# Substitutions in a minibinder against an actinomycete kinase family protein

The target, a nucleoside/nucleotide kinase family protein from Actinomycetes: MDDLLGRVRDLVTDDGRTIVGICGAPGSGKTTVAKRLASRLTADGVPAVRVPMDGFHLSDDVLRARGLLDVKGAPQTFDAYGFLALLARLRTETDHPVYAPGFERTLEQPIAAAIAVDPGVRVLVTEGNYLLDADDPWPLVREALDEVWFVDLDDDRRRARLVDRHVKFGKSRDEAQAWVDRVDEPNARRVIARRDTADLVIHEG

The starting 76-residue minibinder: SEVPLSFSPEAQRKEQREFIARAKKLIAELGAIPPGDLSHEQRAFLRTSINVVIFYARGLGDEKSLQEVRDFLASQ

Computed backbone of the complex, before any changes:
Amino acid sequence: MDDLLGRVRDLVTDDGRTIVGICGAPGSGKTTVAKRLASRLTADGVPAVRVPMDGFHLSDDVLRARGLLDVKGAPQTFDAYGFLALLARLRTETDHPVYAPGFERTLEQPIAAAIAVDPGVRVLVTEGNYLLDADDPWPLVREALDEVWFVDLDDDRRRARLVDRHVKFGKSRDEAQAWVDRVDEPNARRVIARRDTADLVIHEG
Amino acid sequence: SEVPLSFSPEAQRKEQREFIARAKKLIAELGAIPPGDLSHEQRAFLRTSINVVIFYARGLGDEKSLQEVRDFLASQ
């Protein structure tokens, strides 16, 4: 954690906000890393807030109407342009609160205005699967970030955590395994293929 | 470049206790400043510190730290 904190301190400027992206495959622990980084920054004297990319997940009603419900979690199931617009606001609107969406795991839905980013916040930590993705508009999202780090977890551990998460949030173990195999793992392979384009790789140690 | 990070439950619990302790110290220090004298950055820092305590103290069952935050908020 000290090395990550030092890297953020090198990015901080006097005249703006710093925005760090935490990328990783489904089940990689990217949300845990993002929470830990924001908490450590706060504990060490830097006001930091976490803003998840998952807040821009399309709702189930929108996905159903577009025939996308069966691929929920794929890159096209996110409002990437809405996320890009929020990142632009966070960068420039520092004299009033900016409200960001969050994601509710028990509902598997986005929640509008779930996160307040107050004027004095200096660092934003945003985690998401597709922050390194090569297809438009994801490269524009990356350009809006100061750095993007990749969380690299052992695939067997990652898959096991992901099955356990789906069970925790209401799937049977068989349903969870089928969803991981059919939906999460194709998405994970796409995300992992971009690992070496990151500014930093975080690995379990 | 590559950086190691421990994901062990023991290492994370130790880290969470340290975050709570540092955040409580900051709440006490900033809480001693008259509210009208706090800068925007100090106000944001107070809020992010409160959120750190609430989040990790709930996960650890640290009711004492949760009560300290509630008492602080009631005093505002």

The binder's N-terminal strand pairs with the target's C-terminal strand around Val201 and His203. Its two helices cover the target helix carrying Lys35, Arg36, Arg40 and Ala43, and the second also reaches the target loops around Pro47 and Gly120.

All structures are computed, and each outcome comes from comparing modelled interfaces, with nothing measured. Every candidate is made from the best design so far, called the parent.

## Candidate 1: L5F

Binder Leu5, in the strand, rests against target Met1, Val33, Arg36 and Ile202. Should L5F be adopted, the target is predicted to be held more weakly, so the parent stays. Phe5 keeps those neighbours and the backbone pairing and adds target Leu4, leaving the decline unexplained by the contacts.

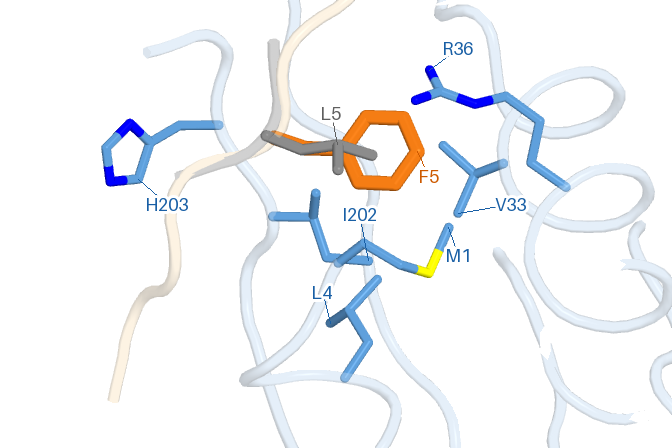
L5F among target Met1, Leu4, Val33, Arg36 and Ile202, with the old side chain gray, the new one orange and target residues blue. Only one of the repeated predictions is pictured each time, with dashes for its possible hydrogen bonds; a bond that most other predictions lack is treated as absent in the text.

## Candidate 2: S1Y/E15Q

Binder Ser1 makes a backbone hydrogen bond with target Val201, and Glu15, in the first helix, forms a salt bridge with target Arg36. The predicted affinity of S1Y/E15Q comes out far behind the parent's. The binder cannot be placed reliably. Neutralizing Glu15 is a plausible cause, but the bulky terminal tyrosine could also contribute.

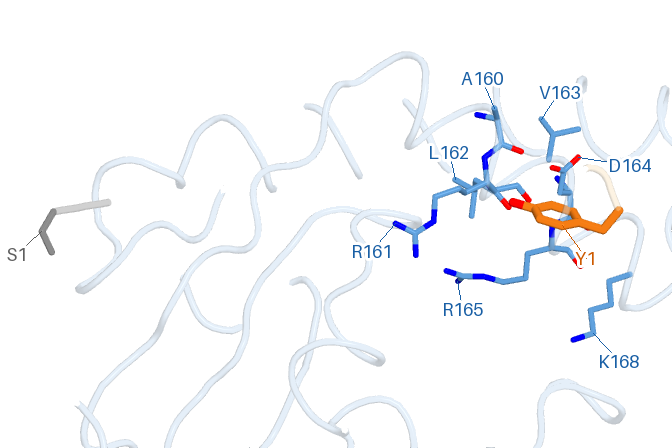
S1Y laid onto the parent's pose, near target Ala160 through Arg165 and Lys168.

## Candidate 3: Q12I/F19V

In the binder's first helix, Gln12 grazes target Thr32 and Arg36, while Phe19 lies against target Ser39 and Arg40. Following Q12I/F19V, the modelled complex shows improved binding, and this becomes the parent.

Ile12 settles against target Arg36, and Val19 adds target Ala43 to the existing contacts. Binder Glu15 gains a salt bridge with target Arg40, although binder Thr48 loses its hydrogen bond to target Thr42. The smaller valine may let the helices fit more closely, but neither substitution is tested alone.

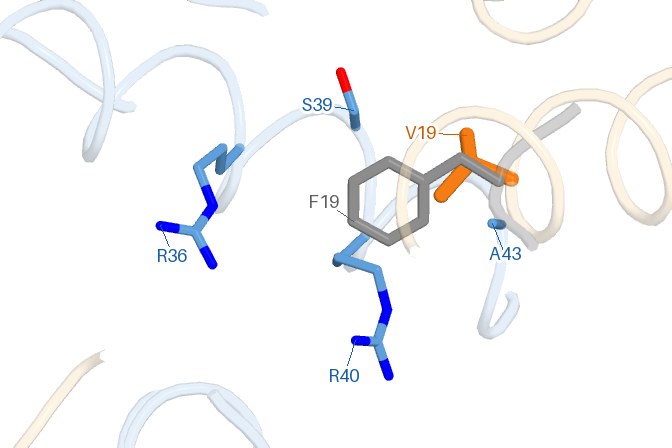
F19V beside target Arg36, Ser39, Arg40 and Ala43.

## Candidate 4: A44L

Binder Ala44, in the second helix, nestles against target Pro47, Gly120 and Val121. When A44L is introduced, predicted binding is greatly weakened. Leu44 touches the same residues, but binder Glu15 loses its bridge to target Arg40, binder Arg22 its hydrogen bond to target Ala43's backbone, and binder Glu41 its contact with target Pro47. The larger side chain probably props the helices away from the target.

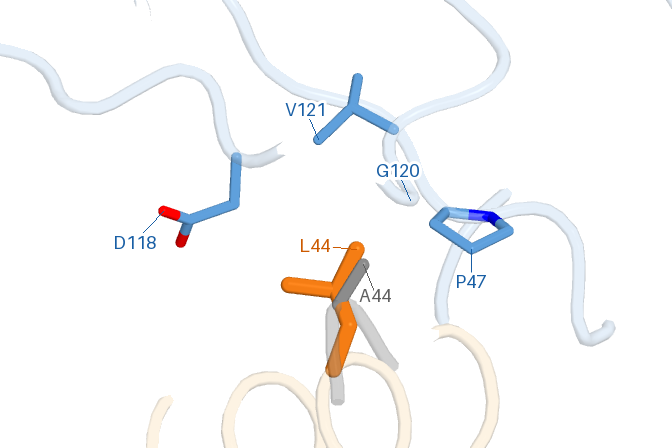
A44L beside target Pro47, Asp118, Gly120 and Val121.

## Candidate 5: P4D/L5P

Binder Pro4 lightly brushes target His203 and Gly205, the residues with which Leu5 makes backbone hydrogen bonds. With the parent as the baseline, P4D/L5P sharply lowers predicted affinity. No dependable bound arrangement emerges. Proline lacks an amide hydrogen, so at position 5 it likely disrupts strand pairing, though Asp4 may share the blame.

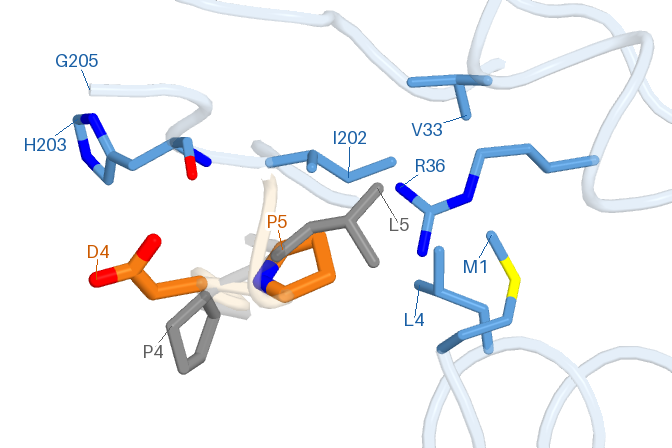
P4D/L5P near target Met1, Val33, Arg36, Ile202, His203 and Gly205.

## Candidate 6: F7S/H40P

Binder Phe7, in the loop after the strand, contacts target Val33 and Glu204, and His40, in the second helix, contacts target Pro119. Should F7S/H40P be adopted, a weaker hold on the target is expected. Ser7 hydrogen-bonds to target Glu204 and Gly205 but leaves Val33, while Pro40 only skims target Gly120. Lost hydrophobic contact or proline's backbone constraints could be responsible.

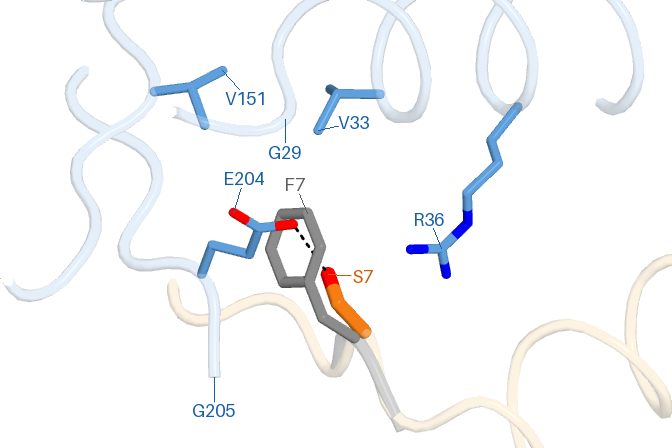
F7S near target Val33, Arg36, Glu204 and Gly205.

## Candidate 7: S1Q

Ser1, at the binder's tip, holds target Val201 through its backbone. The computed affinity of S1Q comes out about even with the parent's, so serine stays. Gln1 keeps that bond, hydrogen-bonds to target Arg7 and touches target Leu200. Such additions may be worth little at a mobile chain end.

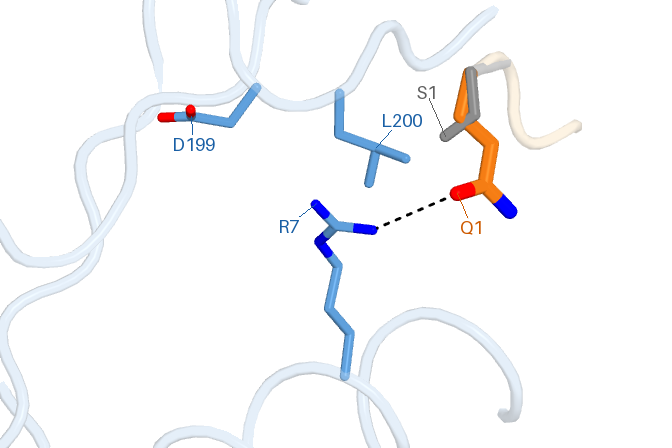
S1Q beside target Arg7, Asp199 and Leu200.

## Candidate 8: P4Q

Pro4, in the binder's strand, has only glancing contact with target His203 and Gly205. Following P4Q, the complex shows essentially unchanged predicted binding, and the parent stays. Gln4 hydrogen-bonds to the backbone of target Gly205, and binder Thr48 regains its bond to target Thr42. Binder Glu2 trades its salt bridge with target Arg195 for a hydrogen bond to His203, so gains and losses may cancel.

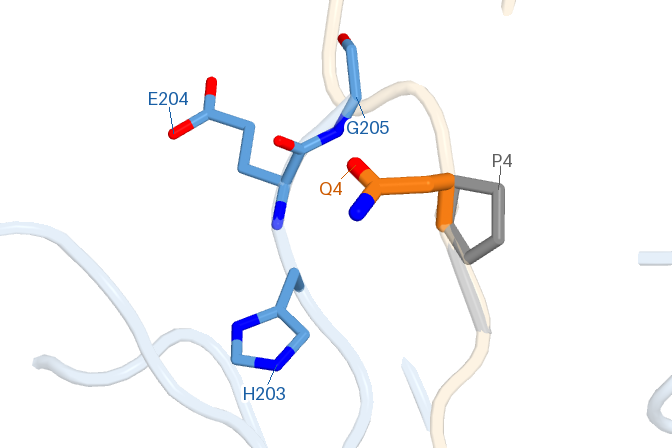
P4Q beside target His203, Glu204 and Gly205.

## Candidate 9: H40A/G59E

In the binder's second helix, His40 leans on target Pro119, while Gly59 has no lasting partner. When H40A/G59E is introduced, predicted binding improves, and both substitutions are carried forward.

Ala40 scarcely reaches target Gly120 and Glu59 makes no consistent contact, but the bond from binder Thr48 to target Thr42 returns. Alanine and glutamate generally favor helices more than histidine and glycine do, so a steadier helix is plausible. Their separate contributions are unknown.

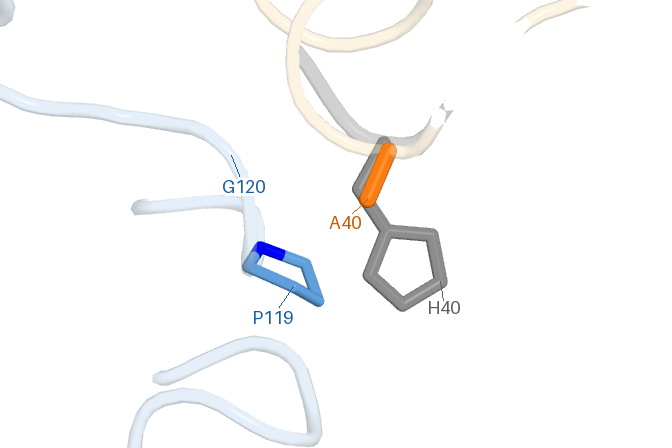
H40A beside target Pro119 and Gly120.

## Candidate 10: L5V/I12V

Binder Leu5 reaches target Met1, Val33, Arg36 and Ile202, and binder Ile12 also rests on Arg36. Relative to the parent, L5V/I12V lowers predicted affinity. Val5 preserves strand pairing but loses target Val33 and Arg36, and Val12 hardly meets Arg36. Both valines seem too short to pack well against the target helix.

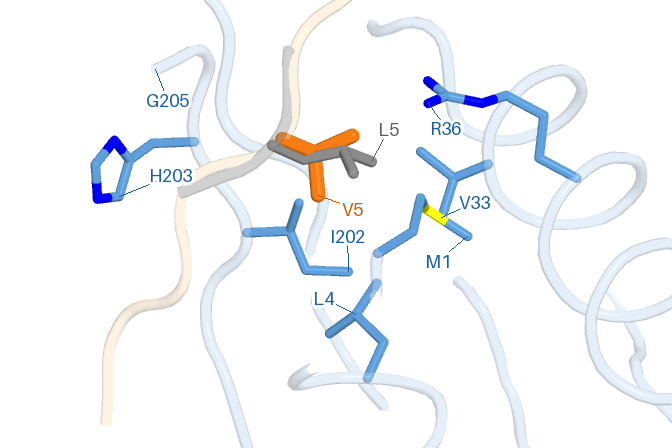
L5V among target Met1, Leu4, Val33, Arg36 and Ile202.

## Candidate 11: F45L

Binder Phe45, in the second helix, covers target Thr42, Gly45 and Pro47. The predicted affinity of F45L comes out ahead, making it the new parent. Leu45 has the same partners, so the contacts alone do not explain the gain. Leucine may fit better than a rigid ring where the target helix turns into a loop.

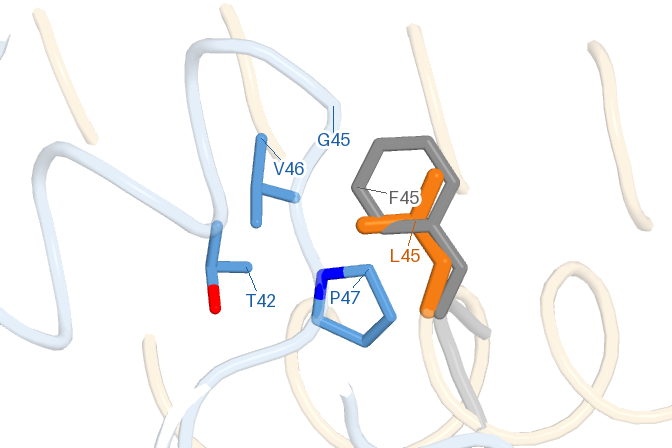
F45L beside target Thr42, Gly45, Val46 and Pro47.

## Candidate 12: I12M/F55N

Binder Ile12 contacts target Arg36, and Phe55, in the second helix, lies against target Lys35. Should I12M/F55N be adopted, the target is expected to be held about equally tightly, so the parent stays. Met12 maintains the contact, while Asn55 disengages. The ring at position 55 may contribute little, unless methionine offsets its loss.

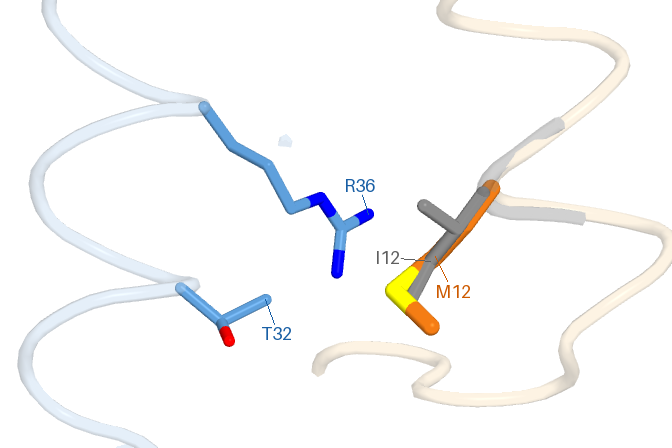
I12M beside target Thr32 and Arg36.

## Candidate 13: R22K/F55E

Binder Arg22, in the first helix, touches target Ala43 and bridges to Asp44, but sits near the target's positive Arg40. Binder Phe55 contacts target Lys35. The modelled affinity of R22K/F55E comes out level with that of the parent, which is kept. Lys22 retains both partners without the close like charge, and Glu55 forms a salt bridge with target Lys35. Surrounding water may blunt these electrostatic benefits.

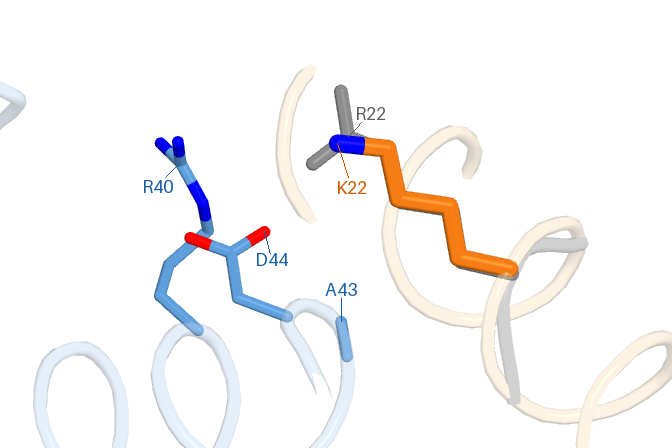
R22K beside target Arg40, Ala43 and Asp44.

## Candidate 14: L5F/A11E

Binder Leu5 sits among target Met1, Val33, Arg36 and Ile202, whereas Ala11, in the first helix, has no regular partner. Following L5F/A11E, predicted binding is about unchanged, and neither substitution is kept. Phe5 again adds target Leu4, and Glu11 stays off the interface. L5F alone fared worse earlier, so Glu11 or the changed parent may compensate.

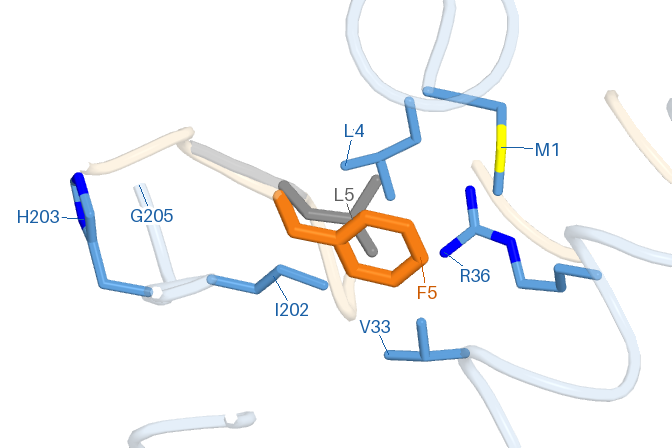
L5F among target Met1, Leu4, Val33, Arg36 and Ile202.

## Candidate 15: A44L

Binder Ala44, now next to Leu45, still contacts target Pro47, Gly120 and Val121. When A44L is introduced into this parent, computed binding is much weaker. Leu44 keeps its neighbours, but binder Glu15 again loses its bridge to target Arg40, and binder Val19 and Glu41 lose packing against target Ala43 and Arg122, respectively. Repeated losses far from the substitution support the idea that leucine acts as a wedge.

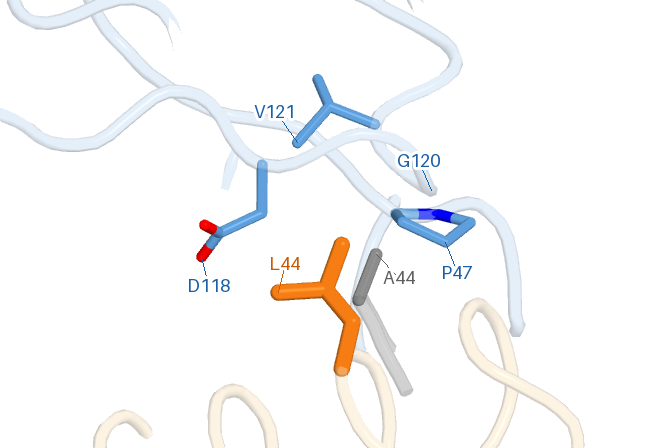
A44L beside target Pro47, Asp118, Gly120 and Val121.

## Candidate 16: S6Q

Binder Ser6, just after the strand, hydrogen-bonds through its backbone to target Arg36. S6Q keeps predicted affinity near the parent's baseline and is not carried forward. Gln6 retains that bond and adds one to the backbone of target Gly205, which may merely replace a bond to water.

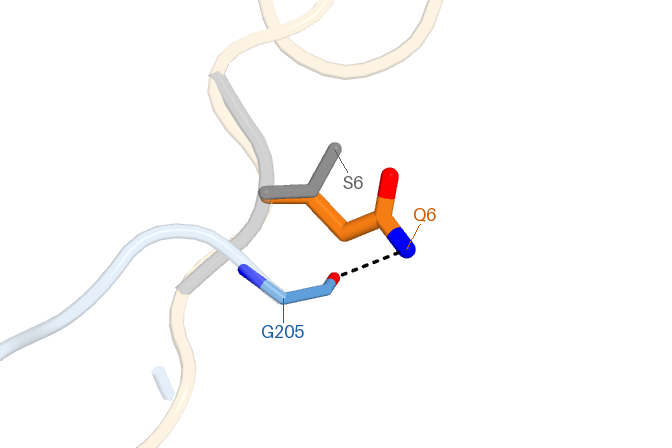
S6Q beside target Gly205.

## Candidate 17: F55E/Y56F

In the binder's second helix, Phe55 contacts target Lys35, and Tyr56 touches and hydrogen-bonds to target Ser39. Should F55E/Y56F be adopted, the predicted grip on the target is much the same, so the parent stays. Binder Glu55 and Glu59 both bridge to target Lys35. Phe56 keeps its packing but cannot make the hydrogen bond, and binder Leu5 loses target Val33. These changes may balance.

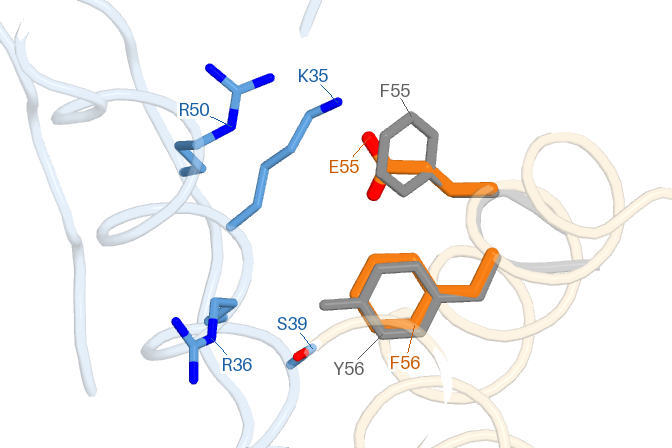
F55E/Y56F near target Lys35, Arg36, Ser39 and Arg50.

## Candidate 18: E15W

Binder Glu15 forms salt bridges from the first helix to target Arg36 and Arg40. The predicted affinity of E15W falls far behind the parent's. No trustworthy placement of the binder results. Tryptophan probably fails by removing the negative charge between these arginines, consistent with S1Y/E15Q, and its bulk may add to the harm.

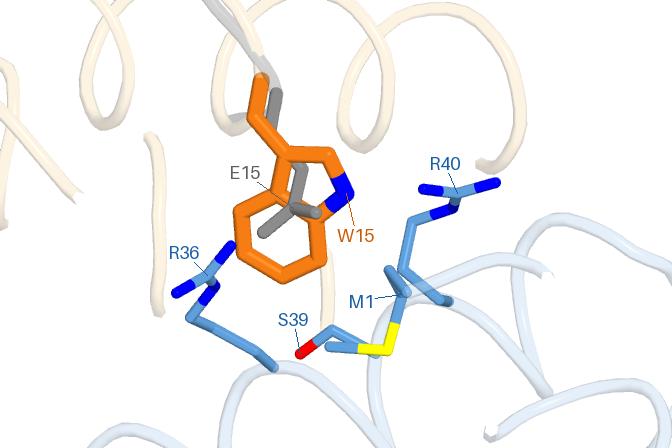
E15W laid onto the parent's pose, near target Met1, Arg36, Ser39 and Arg40.

## The best design

Candidate 11, carrying Q12I/F19V/H40A/F45L/G59E, ranks best overall. Its interface is modelled with confidence, and its predicted binding is far better than the starting design's.

Its sequence: SEVPLSFSPEAIRKEQREVIARAKKLIAELGAIPPGDLSAEQRALLRTSINVVIFYARELGDEKSLQEVRDFLASQ

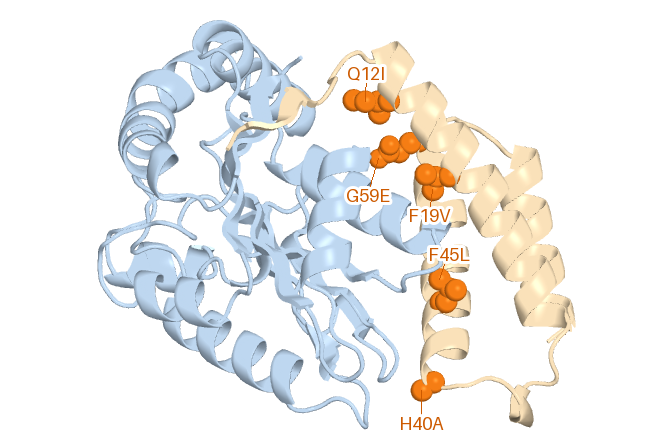
The whole final complex, with the target pale blue, the binder pale orange and side chains that differ from the start as orange spheres.

## What this target wants from a binder

The predictions favor a binder strand whose backbone pairs with target Val201, His203 and Gly205, with leucine at position 5 reaching across to the target helix. Phenylalanine there offers no advantage, and candidates containing Val5, Pro5 or Ser7 fare worse, each alongside another substitution. Extra hydrogen bonds from glutamine at binder positions 1, 4 or 6 bring no clear benefit.

In the binder's first helix, the predictions favor glutamate at 15, between target Arg36 and Arg40, flanked by the aliphatic pair Ile12 and Val19. Either arginine or lysine at 22 can pair with target Asp44.

In the second helix, they favor a small alanine at 44 against the target loops, leucine over phenylalanine at 45, and Ala40 together with Glu59. Position 55 appears tolerant. The main things to avoid are bulk at binder position 44, loss of the negative charge at 15 and substitutions likely to break the strand pairing.